# Side-chain substitutions in a nanobody against a DUF2007 domain-containing protein

The DUF2007 domain-containing protein of a Deltaproteobacteria bacterium poses a mixed chemical problem. Nonpolar side chains lie beside charged residues and exposed backbone, so a binder must cover the former without stranding polar groups away from water. The binder here is a 119-residue nanobody. All structures and binding effects are computed rather than measured.

Target sequence: MSWRACYSAPTPPEAHVVKGFLEGRGVPCLLRAEGSSVYPSTAFGSRVHVLVPEDWLPVARKMVERRRRAKPARVVPLRPRRRLG

Starting nanobody: EVQLVESGGGLVQAGGSLRLFCAASGFTSSNYPMAWLRQAPGKRREWVALISSSGFTAYAKSVKDRFTISRDNAKNTVSLQMNSLKPEDTAIYFCAKYDLNEESHIVSWGQGTQVTVSS

Predicted structure:
């Protein structure tokens, strides 16, 4: 039990967007649908949780919150990254 | 200075195995979460396997039960045993160190090692 939800997306497309955003910044994450259904559901908006390991939870929550508040004027890397030279 | 050097990549046929190694220097790797990431041509870098400082391991769904991450503290190395390789596993594999705190998150990775799985 080390995976924690950092975001509960209202639809699968939104969950994939948030997952891609986090993974682009190096955060490991998984998606987990709230419910399993054998049949396609007519109820759109089935929630999909974006999970991160517990150690990443505070950072991931802050990243998602900042993304939701930012205007889409442009995307720039927000974290310094180091490379071995 | 922190350095991460990946090795062990190569060309292998589908169904085969490889073991990747990550030599860490400038820090004690057992004090940090470490991971293997990969990047296939034209795709985003994605996490593959992680090992926490406490030894907890986790895997991406696509590699679970085929890959095993491990740590050798005496050699300050992290390794990835990759079994039952598929062409979809073709990528550059990077060893990553995570330095986490509530204000920022720093990920350091090496130059990577190429793994190519032929059908």

Numbering runs sequentially along each chain and follows no antibody scheme.

## Y to I at position 98

With Y to I at position 98, in CDR3, the nanobody is predicted to bind less strongly. Isoleucine lacks tyrosine's ring and hydroxyl, but neither design docks reliably enough to show which matters.

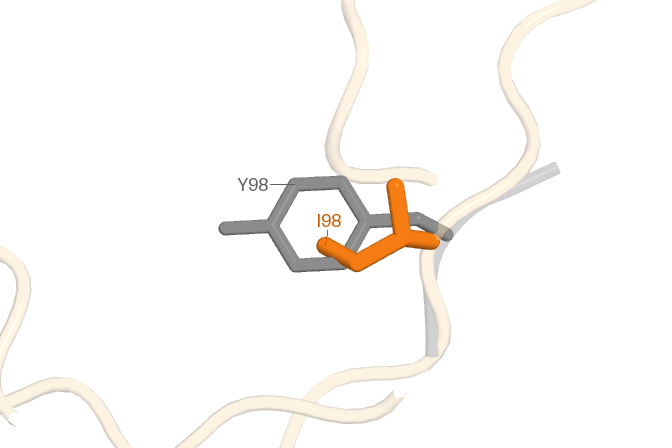
Y to I at position 98, with the old binder overlaid on the new pose, old side chain gray and new orange; target residues, blue in close-ups, are too distant to appear. In every panel, a dashed line is a polar contact in that particular model; the discussion ignores those that don't recur across predictions.

## E to Y at position 102

The mutant with E to Y at position 102 is expected to bind about as well as the start. This CDR3 substitution trades a charge for an aromatic ring, and the binding geometry stays uncertain.

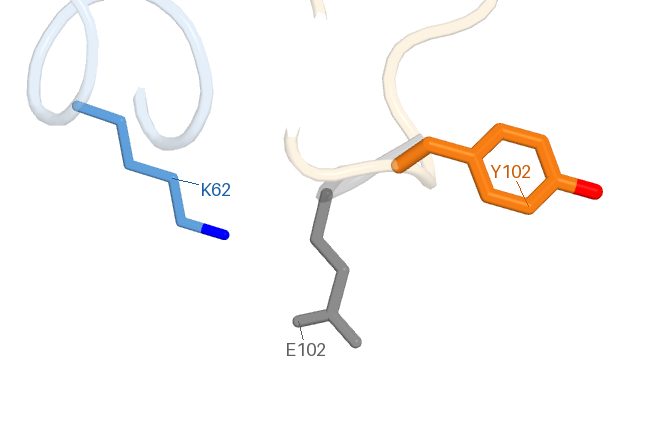
E to Y at position 102, with target K62.

## L to V at position 100

Predicted binding after L to V at position 100 is essentially the same. The CDR3 side chain shortens but stays nonpolar, and no dependable contacts can be assigned.

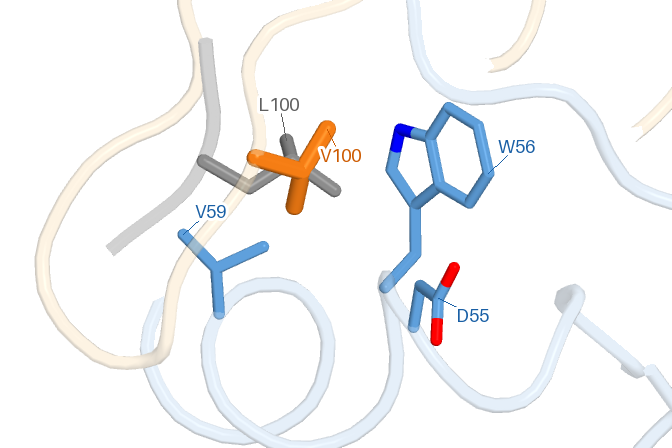
L to V at position 100, with target D55, W56 and V59.

## S to V at position 104

The modelled interface after S to V at position 104 is plausibly as stable as before. Replacing this small polar CDR3 residue with a nonpolar one leaves the placement unresolved.

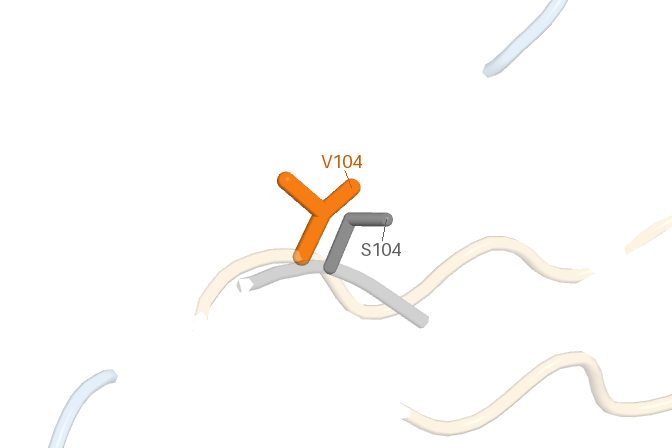
S to V at position 104, with no target residue close enough to draw.

## H to G at position 105

Computed engagement of the target is nearly unchanged by H to G at position 105. Neither complex is well defined, but the outcome suggests that this CDR3 imidazole contributes little here.

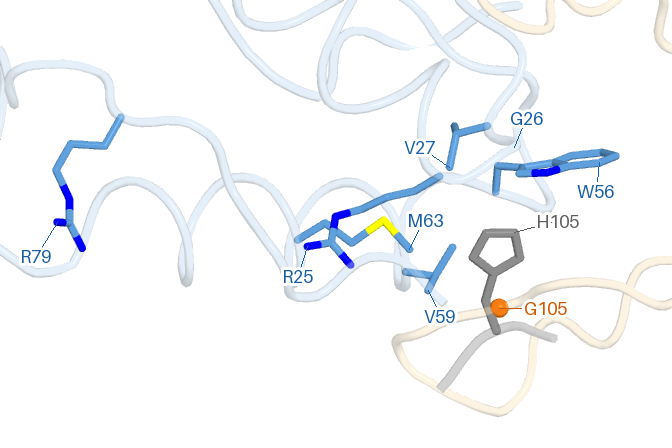
H to G at position 105, with target residues including R25, G26 and V27.

## L to W at position 50

In silico, L to W at position 50 looks like a downgrade. The indole may be too bulky for this CDR2 position, though no reliable structure confirms it.

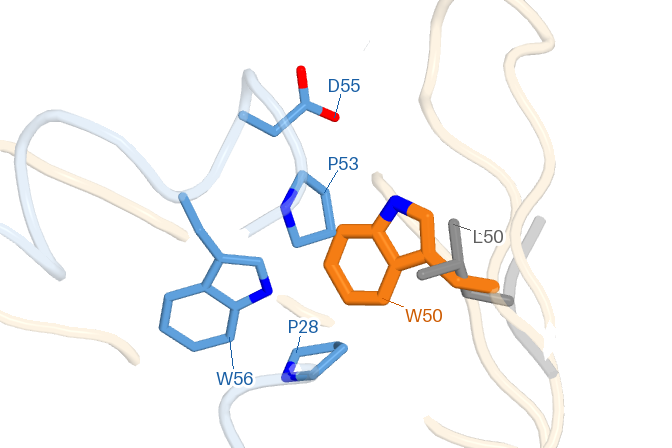
L to W at position 50, with target P28, P53, D55 and W56.

## Y to V at position 98

With Y to V at position 98, the nanobody is expected to bind less strongly. Contacts remain uncertain, but the agreement with isoleucine suggests that a branched aliphatic group cannot replace this tyrosine.

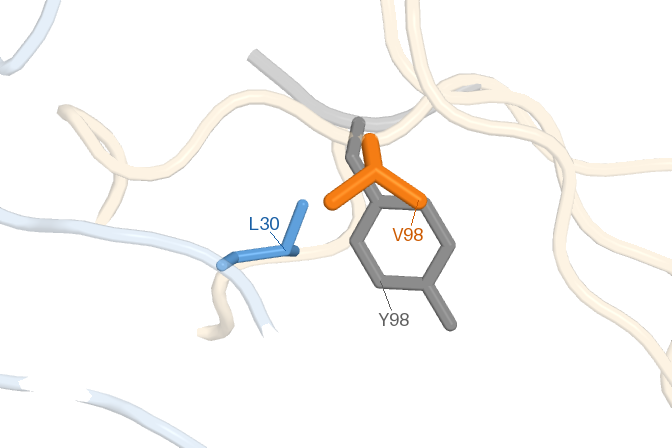
Y to V at position 98, overlaid on the new pose, with target L30.

## S to G at position 108

The mutant with S to G at position 108 is predicted to bind about the same. It loses a hydroxyl at the end of CDR3 and still has no settled orientation on the target.

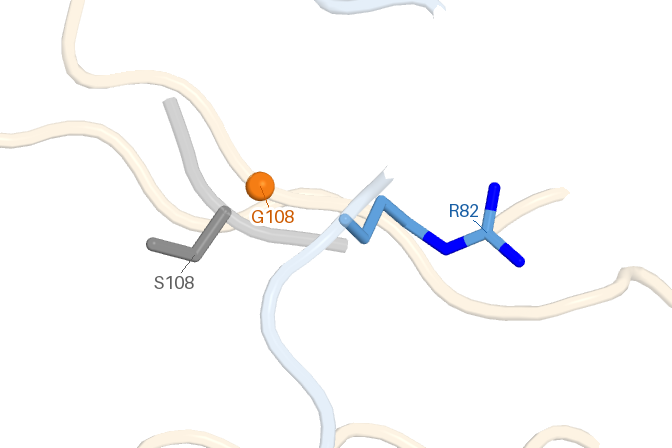
S to G at position 108, with target R82.

## I to W at position 106

Modelled binding after I to W at position 106 is weaker. Added bulk in CDR3 is a possible cause, but there are no trustworthy contacts to compare. The start remains the running best.

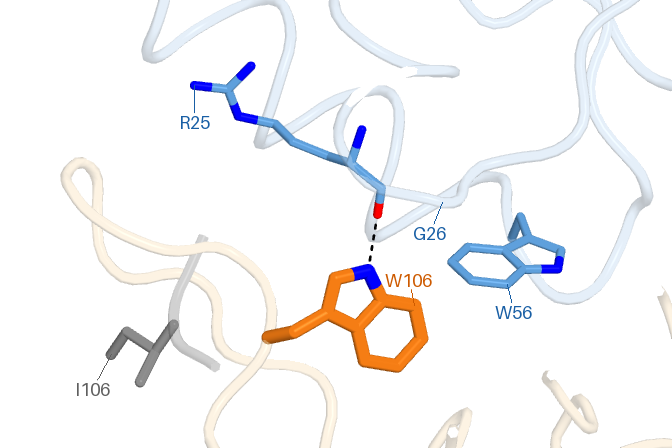
I to W at position 106, overlaid on the new pose, with target R25, G26 and W56.

## A to L at position 58

The predicted interface after A to L at position 58 is plausibly more stable. Whereas the alanine design has no clear placement, CDR2 L58 rests against target M1, W3 and P53. The longer side chain probably anchors the nanobody on a nonpolar patch beyond a methyl group's reach. This mutant becomes the running best.

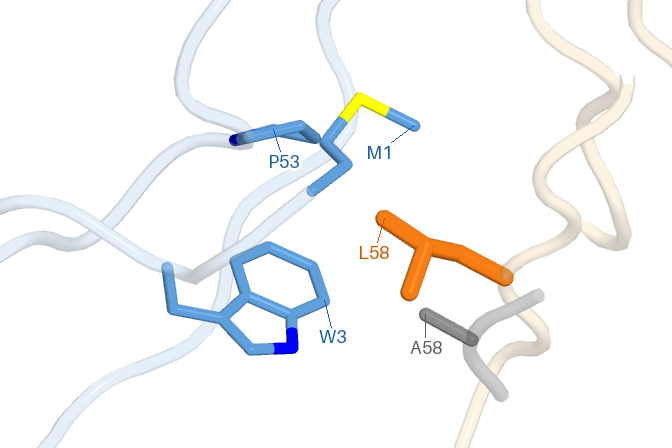
A to L at position 58, with target M1, W3 and P53.

## P to W at position 33

Computed engagement wanes with P to W at position 33. The CDR1 proline lies against target W56, while the mutant no longer docks convincingly. A large indole probably crowds a spot suited to a compact ring, and proline stays.

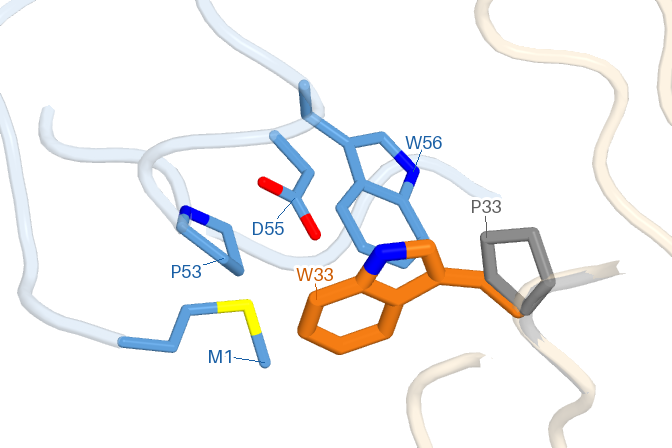
P to W at position 33, overlaid on the earlier pose, with target M1, P53, D55 and W56.

## F to N at position 56

In silico, F to N at position 56 looks like an upgrade. The CDR2 phenylalanine presses against target M1, which asparagine only grazes, and binder L50 loses contact with target W56. These losses do not explain the gain, although a polar amide may better suit a partly exposed position. The substitution joins L58 in the running best.

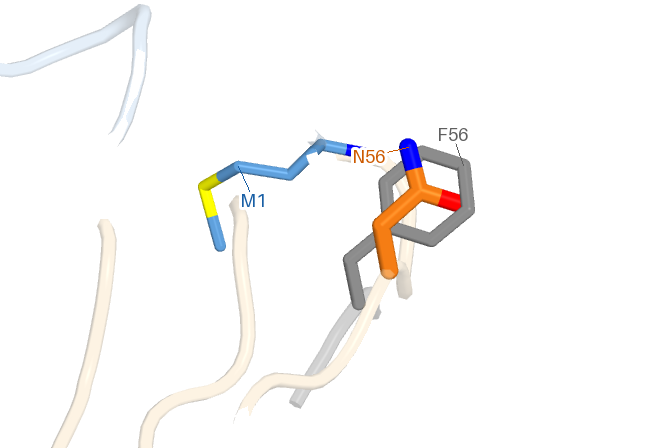
F to N at position 56, with target M1.

## Y to H at position 98

With Y to H at position 98, the nanobody is predicted to bind less strongly. Tyrosine hydrogen-bonds to the backbone of target G26 and contacts G26, P28 and W56, of which histidine keeps only W56. As the nanobody shifts, its L50 moves from target P28 to W56, and its E102 and H105 meet target P58 and G26, respectively. Tyrosine stays, its long ring and hydroxyl apparently supplying what histidine, isoleucine and valine cannot.

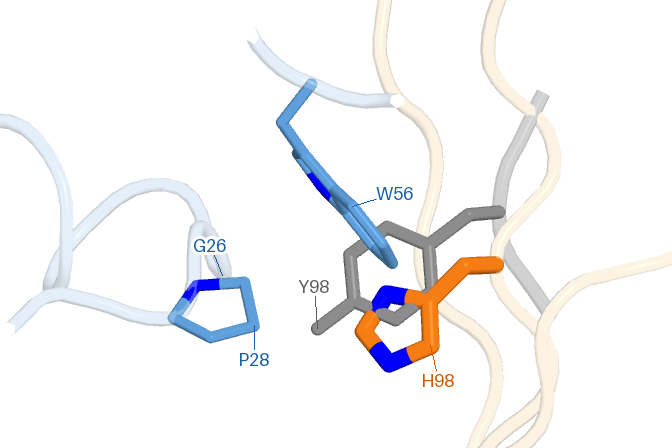
Y to H at position 98, with target G26, P28 and W56.

## L to H at position 50

The mutant with L to H at position 50 is expected to bind far worse. Leucine sits against target P28, whereas the histidine design cannot be placed reliably. A flat, polar ring probably fits this nonpolar contact poorly.

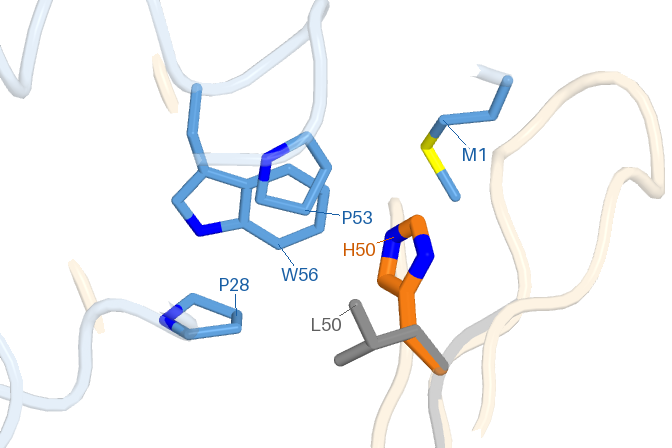
L to H at position 50, overlaid on the earlier pose, with target M1, P28, P53 and W56.

## I to A at position 106

Predicted binding after I to A at position 106 is much weaker. Isoleucine contacts target V59, but alanine finds no lasting partner. In the shifted complex, binder W47 loses its backbone hydrogen bond to target C29, and binder Y98 its packing against target G26. Binder L50 gains target W56, and binder H105 gains target V27 and a bond to the R25 backbone, evidently without compensating. Since tryptophan also fares worse, a medium-sized nonpolar group seems to fit best.

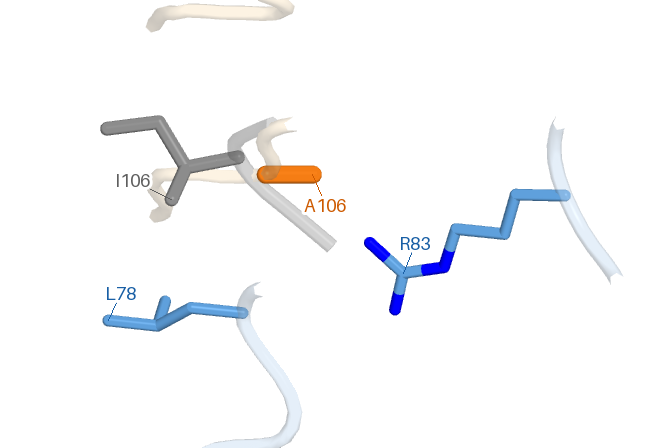
I to A at position 106, overlaid on the new pose, with target L78 and R83.

## L to E at position 100

The modelled interface after L to E at position 100 is plausibly more stable. Leucine contacts target D55 and W56, while glutamate lies along target P58, V59 and K62. Its negative charge may favor the lysine's neighborhood, an attraction unavailable to leucine or valine, although no salt bridge appears.

The nanobody also repositions. Its R45 bonds to the backbone of target G24, its W47 meets target G26, and its L50 regains target W56. In exchange, W47 gives up target W3 and the C29 bond, and binder S52 leaves target M1. The gain may reflect this whole rearrangement. E100 enters the running best.

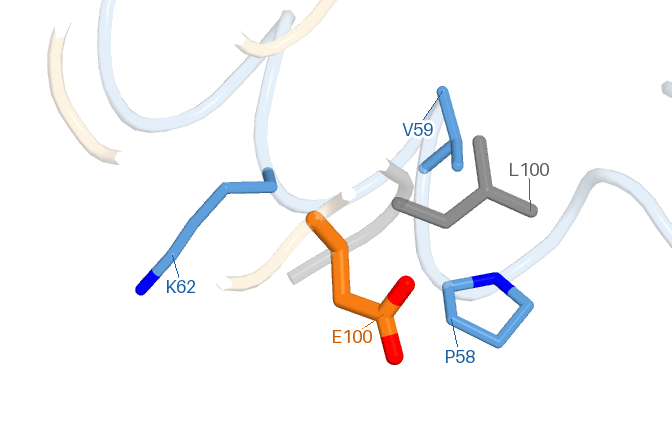
L to E at position 100, overlaid on the new pose, with target P58, V59 and K62.

## L to I at position 50

Computed engagement falls sharply with L to I at position 50. Isoleucine keeps leucine's contacts with target P28 and W56 and adds P53, but hydrogen bonds from binder R45 to target G24 and binder N56 to target D55 disappear. Branching nearer the backbone may disturb the seating of the interface. Together with tryptophan and histidine, this suggests that leucine's exact shape matters.

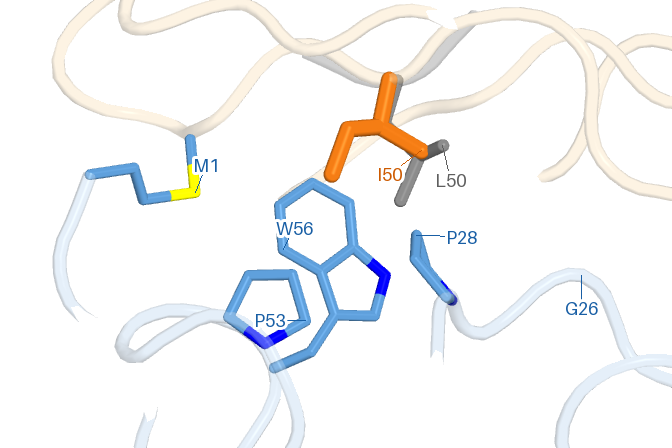
L to I at position 50, with target M1, G26, P28, P53 and W56.

## N to D at position 56

In silico, N to D at position 56 looks like a downgrade. In the running best, asparagine contacts target M1 and hydrogen-bonds to D55. Aspartate instead sets a negative charge beside that acid, which probably repels it. Binder Y98 gains packing against target G26, but binder R45 and V107 lose their contacts with target G24 and R25. Asparagine stays.

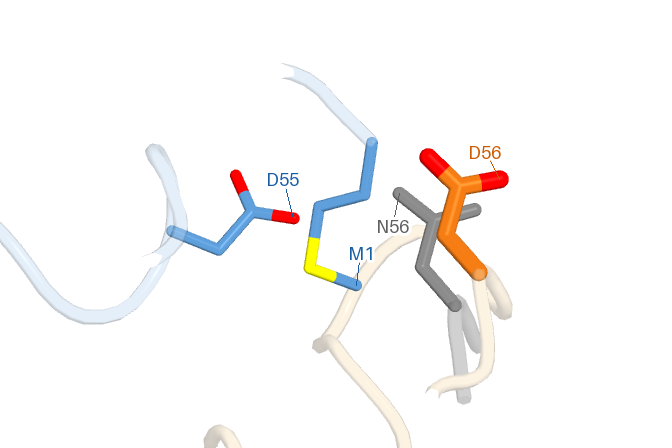
N to D at position 56, with target M1 and D55.

## What the target asks of a binder

The best design combines A to L at position 58, F to N at position 56 and L to E at position 100. It is predicted to bind far better than the start, with moderate confidence in the modelled interface.

Final nanobody: EVQLVESGGGLVQAGGSLRLFCAASGFTSSNYPMAWLRQAPGKRREWVALISSSGNTLYAKSVKDRFTISRDNAKNTVSLQMNSLKPEDTAIYFCAKYDENEESHIVSWGQGTQVTVSS

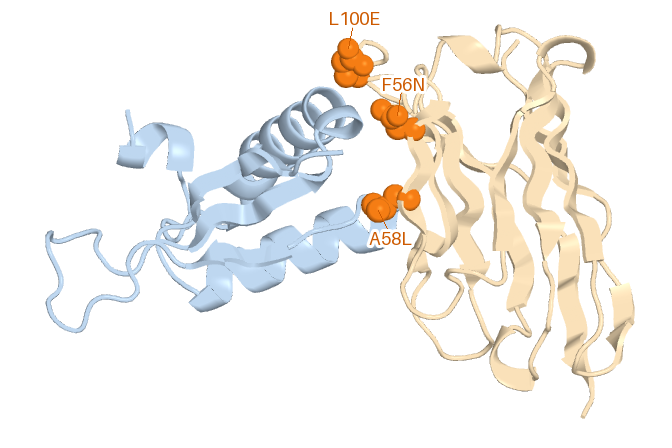
The final complex, with the target pale blue, the binder pale orange and side chains that differ from the start as orange spheres.

The predictions favor closely fitted nonpolar side chains over target W3, P28 and W56, supplied by binder L58, L50 and the compact P33. They favor tyrosine at position 98, which bonds to the backbone of target R25 and G26 while covering W56, V59 and M63, and isoleucine at position 106, against target K62, M63 and R66.

Near the target's charges, they favor a neutral amide at position 56, bonded to target D55, and glutamate at position 100, beside target K62. Binder S52 also bonds to D55, binder E103 pairs with target R69, and framework L37, R45 and W47 meet the target between G24 and P28, though none of these is tested by substitution.

The predictions disfavor tryptophan at positions 33, 50 and 106, alanine at 106, smaller replacements for binder Y98, and an acid facing target D55. At position 50, even an isomer of leucine carries a large predicted cost.